# Mutating a nanobody against elongation factor 1-beta

The target is elongation factor 1-beta from Candidatus Marsarchaeota.

Target sequence: MAKGKVVVVAKIYPKDINTDRNMILQLLSLKLNGIAEIKKVEEEPIAFGLVALKLHMVLPEDTEGGTDVIENAASSIELISNVEITHVYRL

Starting nanobody, numbered sequentially along the chain: QLQLVESGGGLVQAGGSLRLSCTASGSTEAMGWFRQGPGKEREFVAAILVNPGLTYYADSVKGRFTISRDNAKNTLYLQMNSLKSEDTAVYYCAANSASGPSVRVWGKGTRVTVSS

Modelled complex:
Amino acid sequence: MAKGKVVVVAKIYPKDINTDRNMILQLLSLKLNGIAEIKKVEEEPIAFGLVALKLHMVLPEDTEGGTDVIENAASSIELISNVEITHVYRL
Amino acid sequence: QLQLVESGGGLVQAGGSLRLSCTASGSTEAMGWFRQGPGKEREFVAAILVNPGLTYYADSVKGRFTISRDNAKNTLYLQMNSLKSEDTAVYYCAANSASGPSVRVWGKGTRVTVSS
């Protein structure tokens, strides 16, 4: 039987203004391998040269811990200062 | 029109401390400090986002400078400790508007001179 999926939209704040956002994406993709699929990547200018990554990710709706898997993956990456889950919705 | 008024600059000995203030005439989503030393381009020092409440620092000032904001007074502070001669500069307050990420408004600056 097919399982339901959710879309999680997260804003990833780099540790510093000049942090390499491509390196953030690479590390996060590795941490999420087998957990969530990154479907869309946007860059969002915030202020003073700071640019956040806005990620649209798909994962099973019955994922243990829900969005915690994304937040935990991000917290393990020293290049990230904050992750903000902005939207969660079912497919 | 949003206006920014800096104060608190002055002459201080190396190793000393100084606190800068910047009062905004209206609401902002982000405020920060930039500086321009003699013969140099204006460079980023520190910023604070109102939401989600994050602070950012240039590598050259991390651990020595602390940015903070009093939301009730629309006042931005920069506590500068362990000052070095290379911190000598005109310090500019900057603000971002609610509708955009670029620096929208600059203050006129306050001069900090660090003597050895």

All structures and effects on binding described here are computational estimates, not measurements.

## p.Met31Tyr

Would you expect p.Met31Tyr to destabilise the binder–target complex? No, the complex is predicted to be stabilised. Methionine and tyrosine both only graze target Phe48, so the contacts don't explain the gain. This candidate becomes the baseline, the best design so far, on which the next is built.

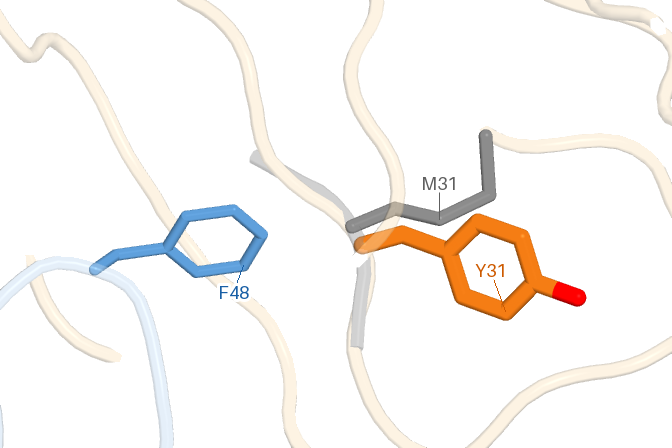
p.Met31Tyr beside target Phe48, with the old side chain gray, the new one orange and target residues blue. Only one of the repeated predictions is pictured each time, with dashes for its possible hydrogen bonds; the text goes by what most predictions agree on, which may be fewer bonds.

## p.Glu29His

What happens to binding if we go with p.Glu29His? Nothing really; predicted binding is roughly unchanged. Glutamate has no stable contact, whereas histidine hydrogen-bonds to the backbone of target Ile46, as binder Asn96 now does too. Extra hydrogen bonds need not pay, perhaps because they replace bonds to water. The baseline stays.

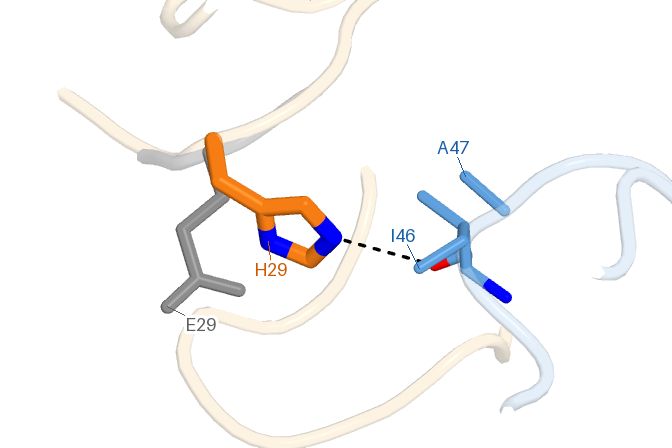
p.Glu29His with target Ile46 and Ala47.

## p.Ala95Leu

Can you tell whether p.Ala95Leu affects binding? In the predictions, it doesn't appear to. Leucine, though larger, merely brushes target Phe48 as alanine does, and is not kept.

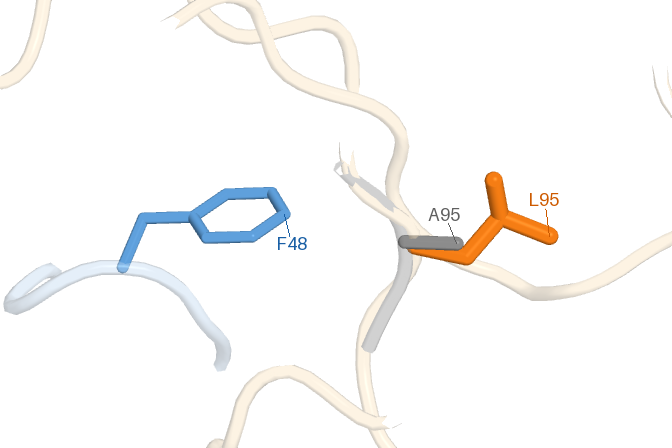
p.Ala95Leu with target Phe48.

## p.Gly32Asn

Would you say the p.Gly32Asn candidate binds more tightly or more loosely than the baseline? Far more loosely, by prediction. Binder Gly32 lies at the edge of target Phe48, and with asparagine the binder cannot be placed reliably. There may be no room for a side chain here, so glycine stays.

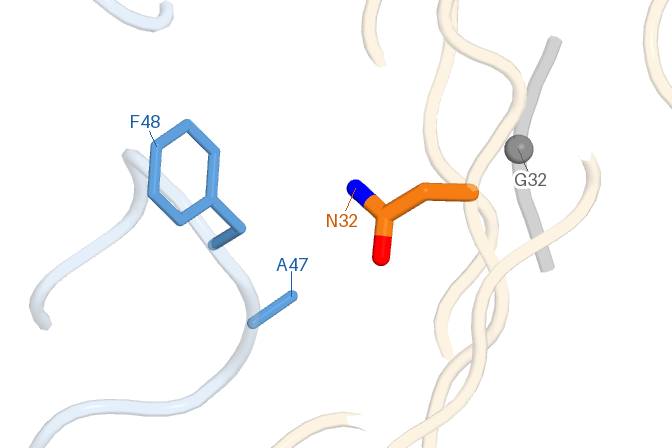
p.Gly32Asn with target Ala47 and Phe48.

## p.Tyr31Arg and p.Tyr56Thr

What happens to affinity when p.Tyr31Arg and p.Tyr56Thr are introduced together? Predicted affinity falls sharply. In the baseline, binder Tyr31 only skims target Phe48, but binder Tyr56 hydrogen-bonds to the backbone of target Pro14 and rests against target Lys15, Asp16, Ile17 and Leu50. The candidate has no dependable bound arrangement and is dropped. Threonine is probably too short to replace that ring, although neither mutation can be blamed alone.

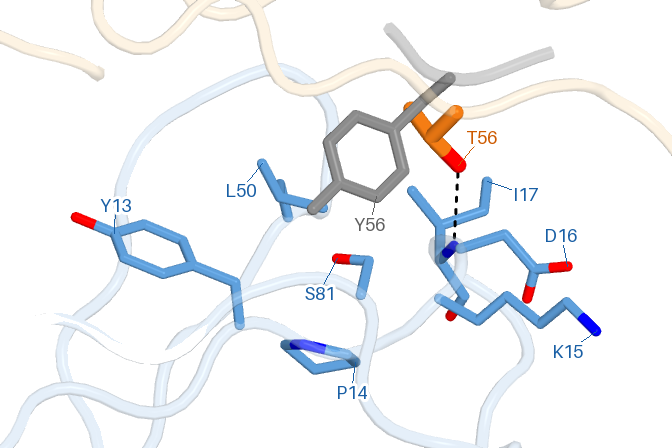
p.Tyr56Thr with target Pro14, Lys15, Asp16, Ile17 and Leu50.

## p.Asn96Glu

Would you expect p.Asn96Glu to destabilise the complex? No, its computed stability rises. Asparagine makes only glancing contact with target Ile46, Ala47 and Phe48. Glutamate settles against the latter two and hydrogen-bonds to the backbone of Phe48, although binder Leu49 loses contact with target Leu50. One extra carbon plausibly brings a hydrogen-bond acceptor within reach of the backbone amide. The mutation joins the baseline.

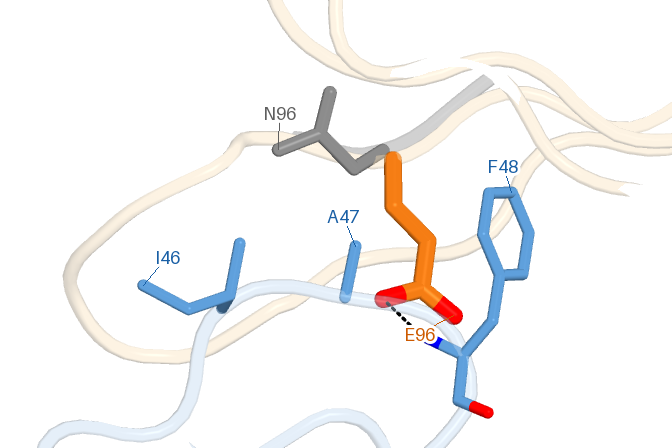
p.Asn96Glu with target Ile46, Ala47 and Phe48.

## p.Tyr31Phe and p.Pro52Leu

What happens to binding if we go with p.Tyr31Phe and p.Pro52Leu? Modelled binding stays about the same. Phenylalanine grazes target Phe48 as tyrosine does, and leucine takes over proline's contact with target Tyr13. Each mutation may be neutral, or their effects may cancel. The baseline is unchanged.

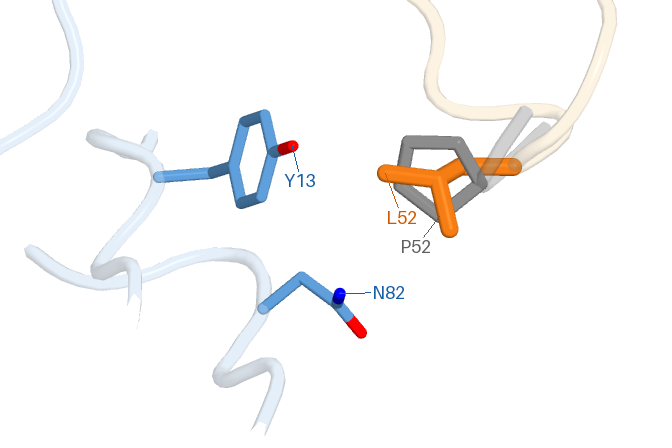
p.Pro52Leu with target Tyr13 and Asn82.

## p.Gly32Tyr and p.Pro52Phe

Can you tell whether p.Gly32Tyr with p.Pro52Phe affects binding? It seems to: predicted binding weakens greatly. In the baseline, binder Gly32 borders target Phe48 and binder Pro52 leans on target Tyr13. The candidate yields no trustworthy complex and is set aside. Crowding at position 32 would fit the asparagine result, but the new phenylalanine could also contribute.

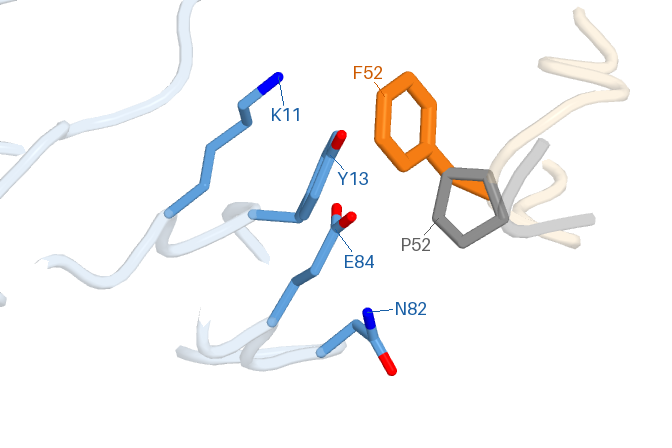
p.Pro52Phe, overlaid on the baseline's pose, with target Lys11, Tyr13, Asn82 and Glu84.

## p.Glu96Leu

Does the p.Glu96Leu candidate bind more tightly or more loosely than the baseline? Much more loosely, the prediction says. Leucine is similar to glutamate in size but cannot make its side-chain hydrogen bond to the backbone of target Phe48, and no convincing binding position emerges. Nonpolar bulk appears to be no substitute, so glutamate stays.

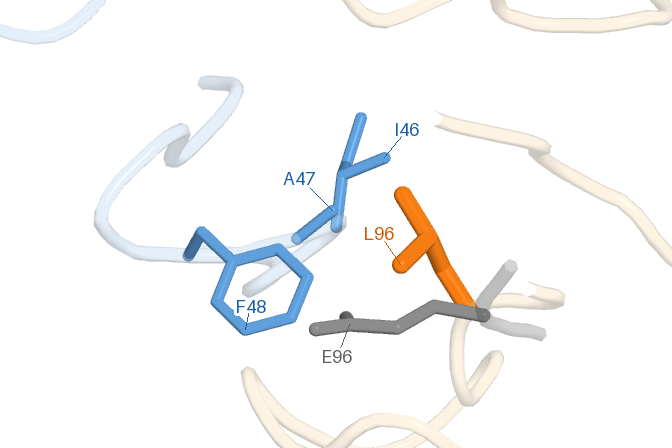
p.Glu96Leu with target Ile46, Ala47 and Phe48.

## p.Glu96Ala

What happens to affinity when p.Glu96Ala is introduced? Computed affinity drops steeply. Alanine still touches target Phe48 but gives up the hydrogen bond and the contact with target Ala47. Nearby, binder Val103 replaces binder Arg104 against Phe48. Asparagine, leucine and alanine all trail glutamate, suggesting that both reach and polarity matter. The baseline keeps Glu96.

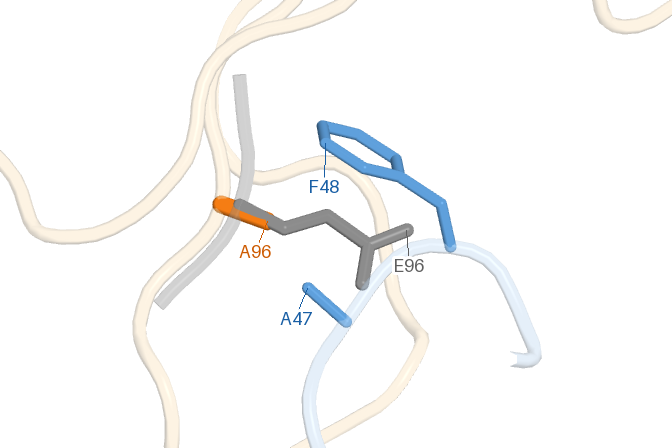
p.Glu96Ala with target Ala47 and Phe48.

## p.Ala47Tyr

Would you expect p.Ala47Tyr in the binder to destabilise the complex? Yes, a large destabilisation is predicted. Binder Ala47 sits against target Phe48. Tyrosine also reaches target Ile17 and Leu50, but binder Tyr56 loses its own contact with Ile17. The ring may intrude on an already well-fitted patch, and it is not kept.

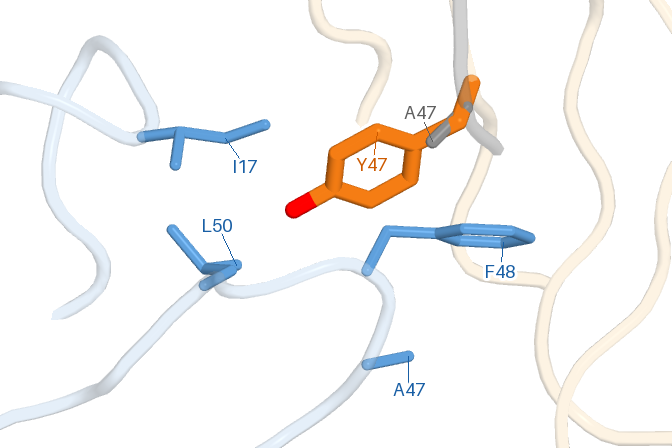
Binder p.Ala47Tyr with target Ile17, Ala47, Phe48 and Leu50.

## p.Ala47Trp

What happens to binding if we go with p.Ala47Trp instead? It is predicted to get much weaker. Tryptophan adds target Ala47 and Leu50 to alanine's contact with Phe48. Meanwhile binder Phe44 and Tyr56 both lose target Ile17, and binder Glu96 loses target Ala47. Both large rings seem to gain contacts at their neighbours' expense, so alanine stays.

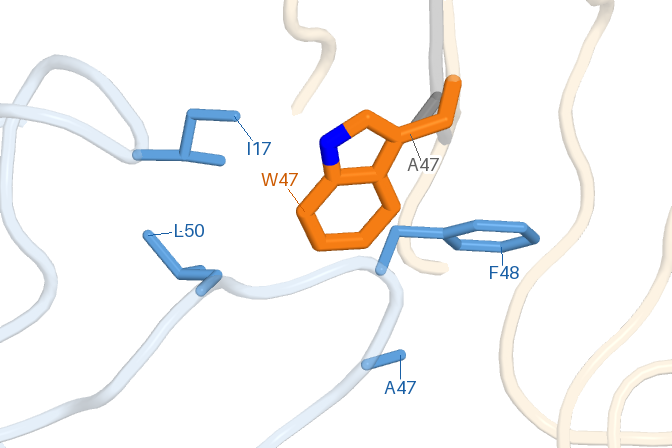
Binder p.Ala47Trp with target Ile17, Ala47, Phe48 and Leu50.

## p.Asn51Arg and p.Pro52Leu

Can you tell whether p.Asn51Arg with p.Pro52Leu affects binding? It seems to: predicted binding improves. Binder Asn51 has no lasting partner on the target, whereas arginine forms a salt bridge with target Glu84, despite lying near the like charge of target Lys11. Leucine preserves proline's contact with target Tyr13. The salt bridge is a plausible explanation, but neither mutation is tested alone, so the gain belongs to the pair. Both enter the baseline.

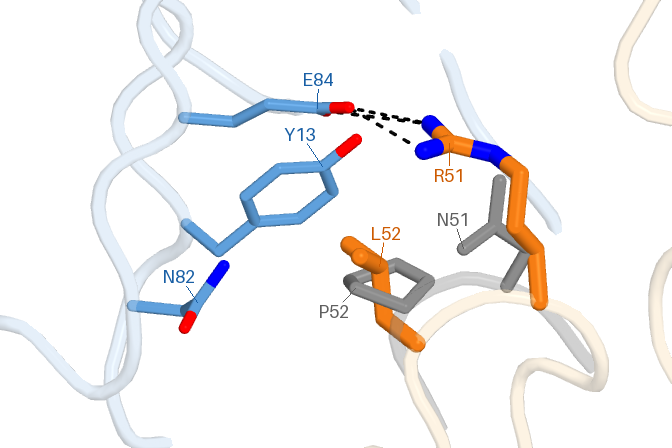
p.Asn51Arg and p.Pro52Leu with target Tyr13, Asn82 and Glu84.

## p.Tyr56Glu

Would you say the p.Tyr56Glu candidate binds more tightly or more loosely than the baseline? Far more loosely, as modelled. Without the tyrosine that spans target Pro14 to Ile17 and touches target Leu50, the binder's placement becomes uncertain. Glutamate lacks the ring's broad surface and may also be repelled by target Asp16. Tyrosine stays.

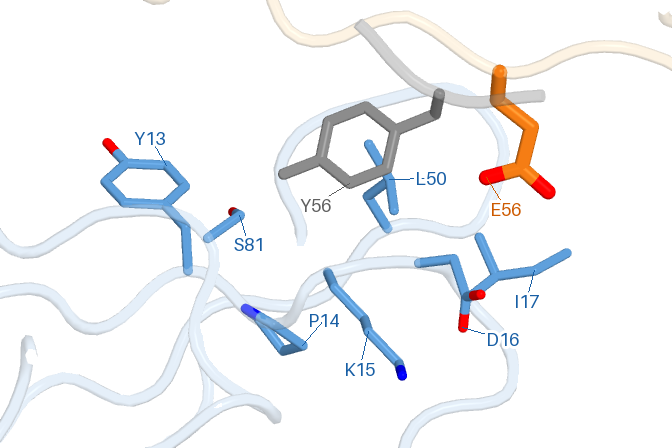
p.Tyr56Glu with target Pro14, Lys15, Asp16, Ile17 and Leu50.

## p.Ala98Leu and p.Arg104Glu

What happens to affinity when p.Ala98Leu and p.Arg104Glu are introduced? Predicted affinity falls. Leucine presses on target Ile46, where alanine only skims it and Pro45. However, glutamate keeps little of arginine's contact with target Phe48, and binder Ala30 loses that residue too. Looser packing around Phe48 may be the cost, though the two effects are not separated. Neither mutation is kept.

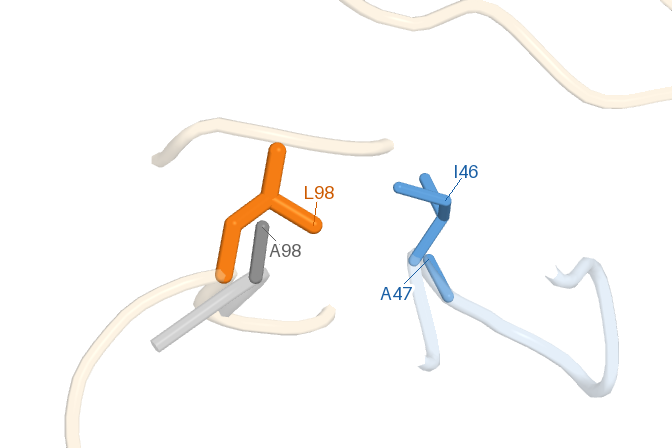
p.Ala98Leu with target Ile46 and Ala47.

## p.Ala98Tyr

Would you expect p.Ala98Tyr to destabilise the complex? No, predicted stability stays about the same. Tyrosine lies against target Ile46 and Ala47, in place of alanine's faint contacts with target Pro45 and Ile46. The added packing brings no evident benefit, and the baseline stands.

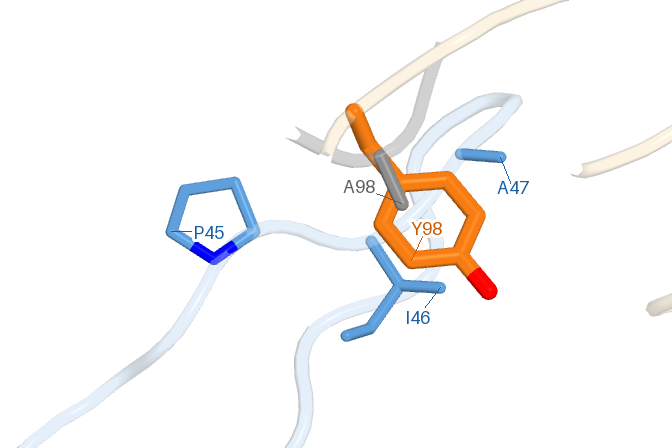
p.Ala98Tyr with target Pro45, Ile46 and Ala47.

## p.Leu49Tyr

What happens to binding if we go with p.Leu49Tyr? Computed binding gets far weaker. Binder Leu49 nestles among target Tyr13, Ile46 and Leu50. Tyrosine keeps the latter two, touches target Ala47 and hydrogen-bonds to its backbone, but loses Tyr13. Compact, branched leucine probably fits this hydrophobic patch better, and it is retained.

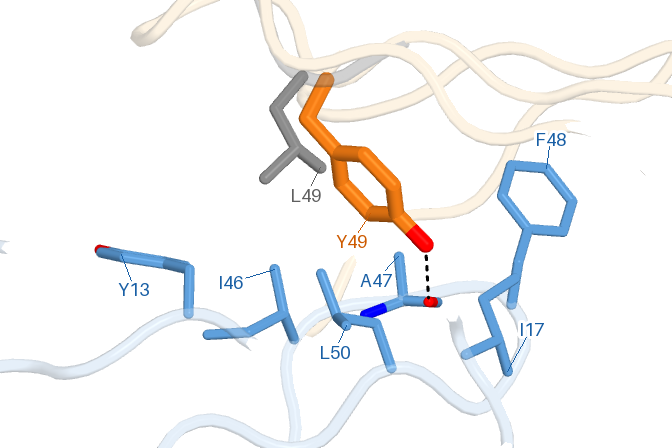
p.Leu49Tyr with target Tyr13, Ile46, Ala47 and Leu50.

## The resulting design

The best candidate carries p.Met31Tyr, p.Asn51Arg, p.Pro52Leu and p.Asn96Glu, and is predicted to bind far better than the starting nanobody.

Its sequence: QLQLVESGGGLVQAGGSLRLSCTASGSTEAYGWFRQGPGKEREFVAAILVRLGLTYYADSVKGRFTISRDNAKNTLYLQMNSLKSEDTAVYYCAAESASGPSVRVWGKGTRVTVSS

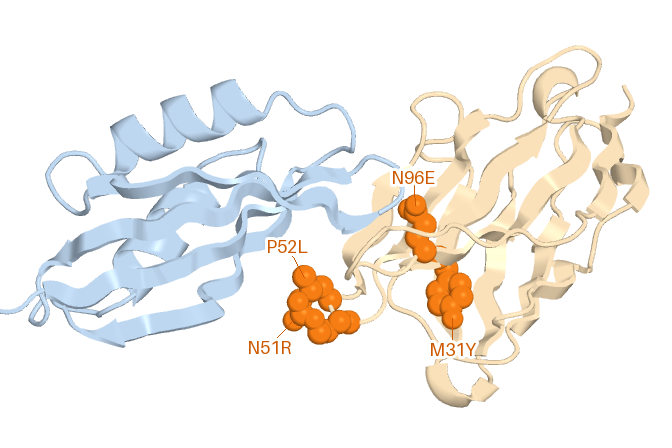
The whole final complex, with the target pale blue, the binder pale orange and side chains that differ from the start as orange spheres.

## What this target wants from a binder

The predictions favor a close fit around target Phe48, supplied by binder Ala30, Phe34, Ala47, Ala94, Glu96 and Arg104. At binder position 96 they prefer glutamate, which reaches the target backbone. They also favor an aromatic residue at binder position 31, for reasons the contacts leave unclear.

At the target loop from Lys15 to Ile17, they favor binder Tyr56, with its ring and hydrogen bond. Alongside it, binder Phe44 meets target Ile17, and binder Lys62 forms a salt bridge with target Asp16. Binder leucines 49, 52 and 54 cover target Tyr13, while binder Arg51, favored together with Leu52, pairs with target Glu84.

Within the binder, the predictions argue against enlarging Gly32, putting large rings at 47 or 49, making 96 nonpolar, replacing Tyr56 with a smaller polar residue, or combining Leu98 with Glu104. They favor preserving the fit around target Phe48, Ile17 and Tyr13 over simply adding contacts.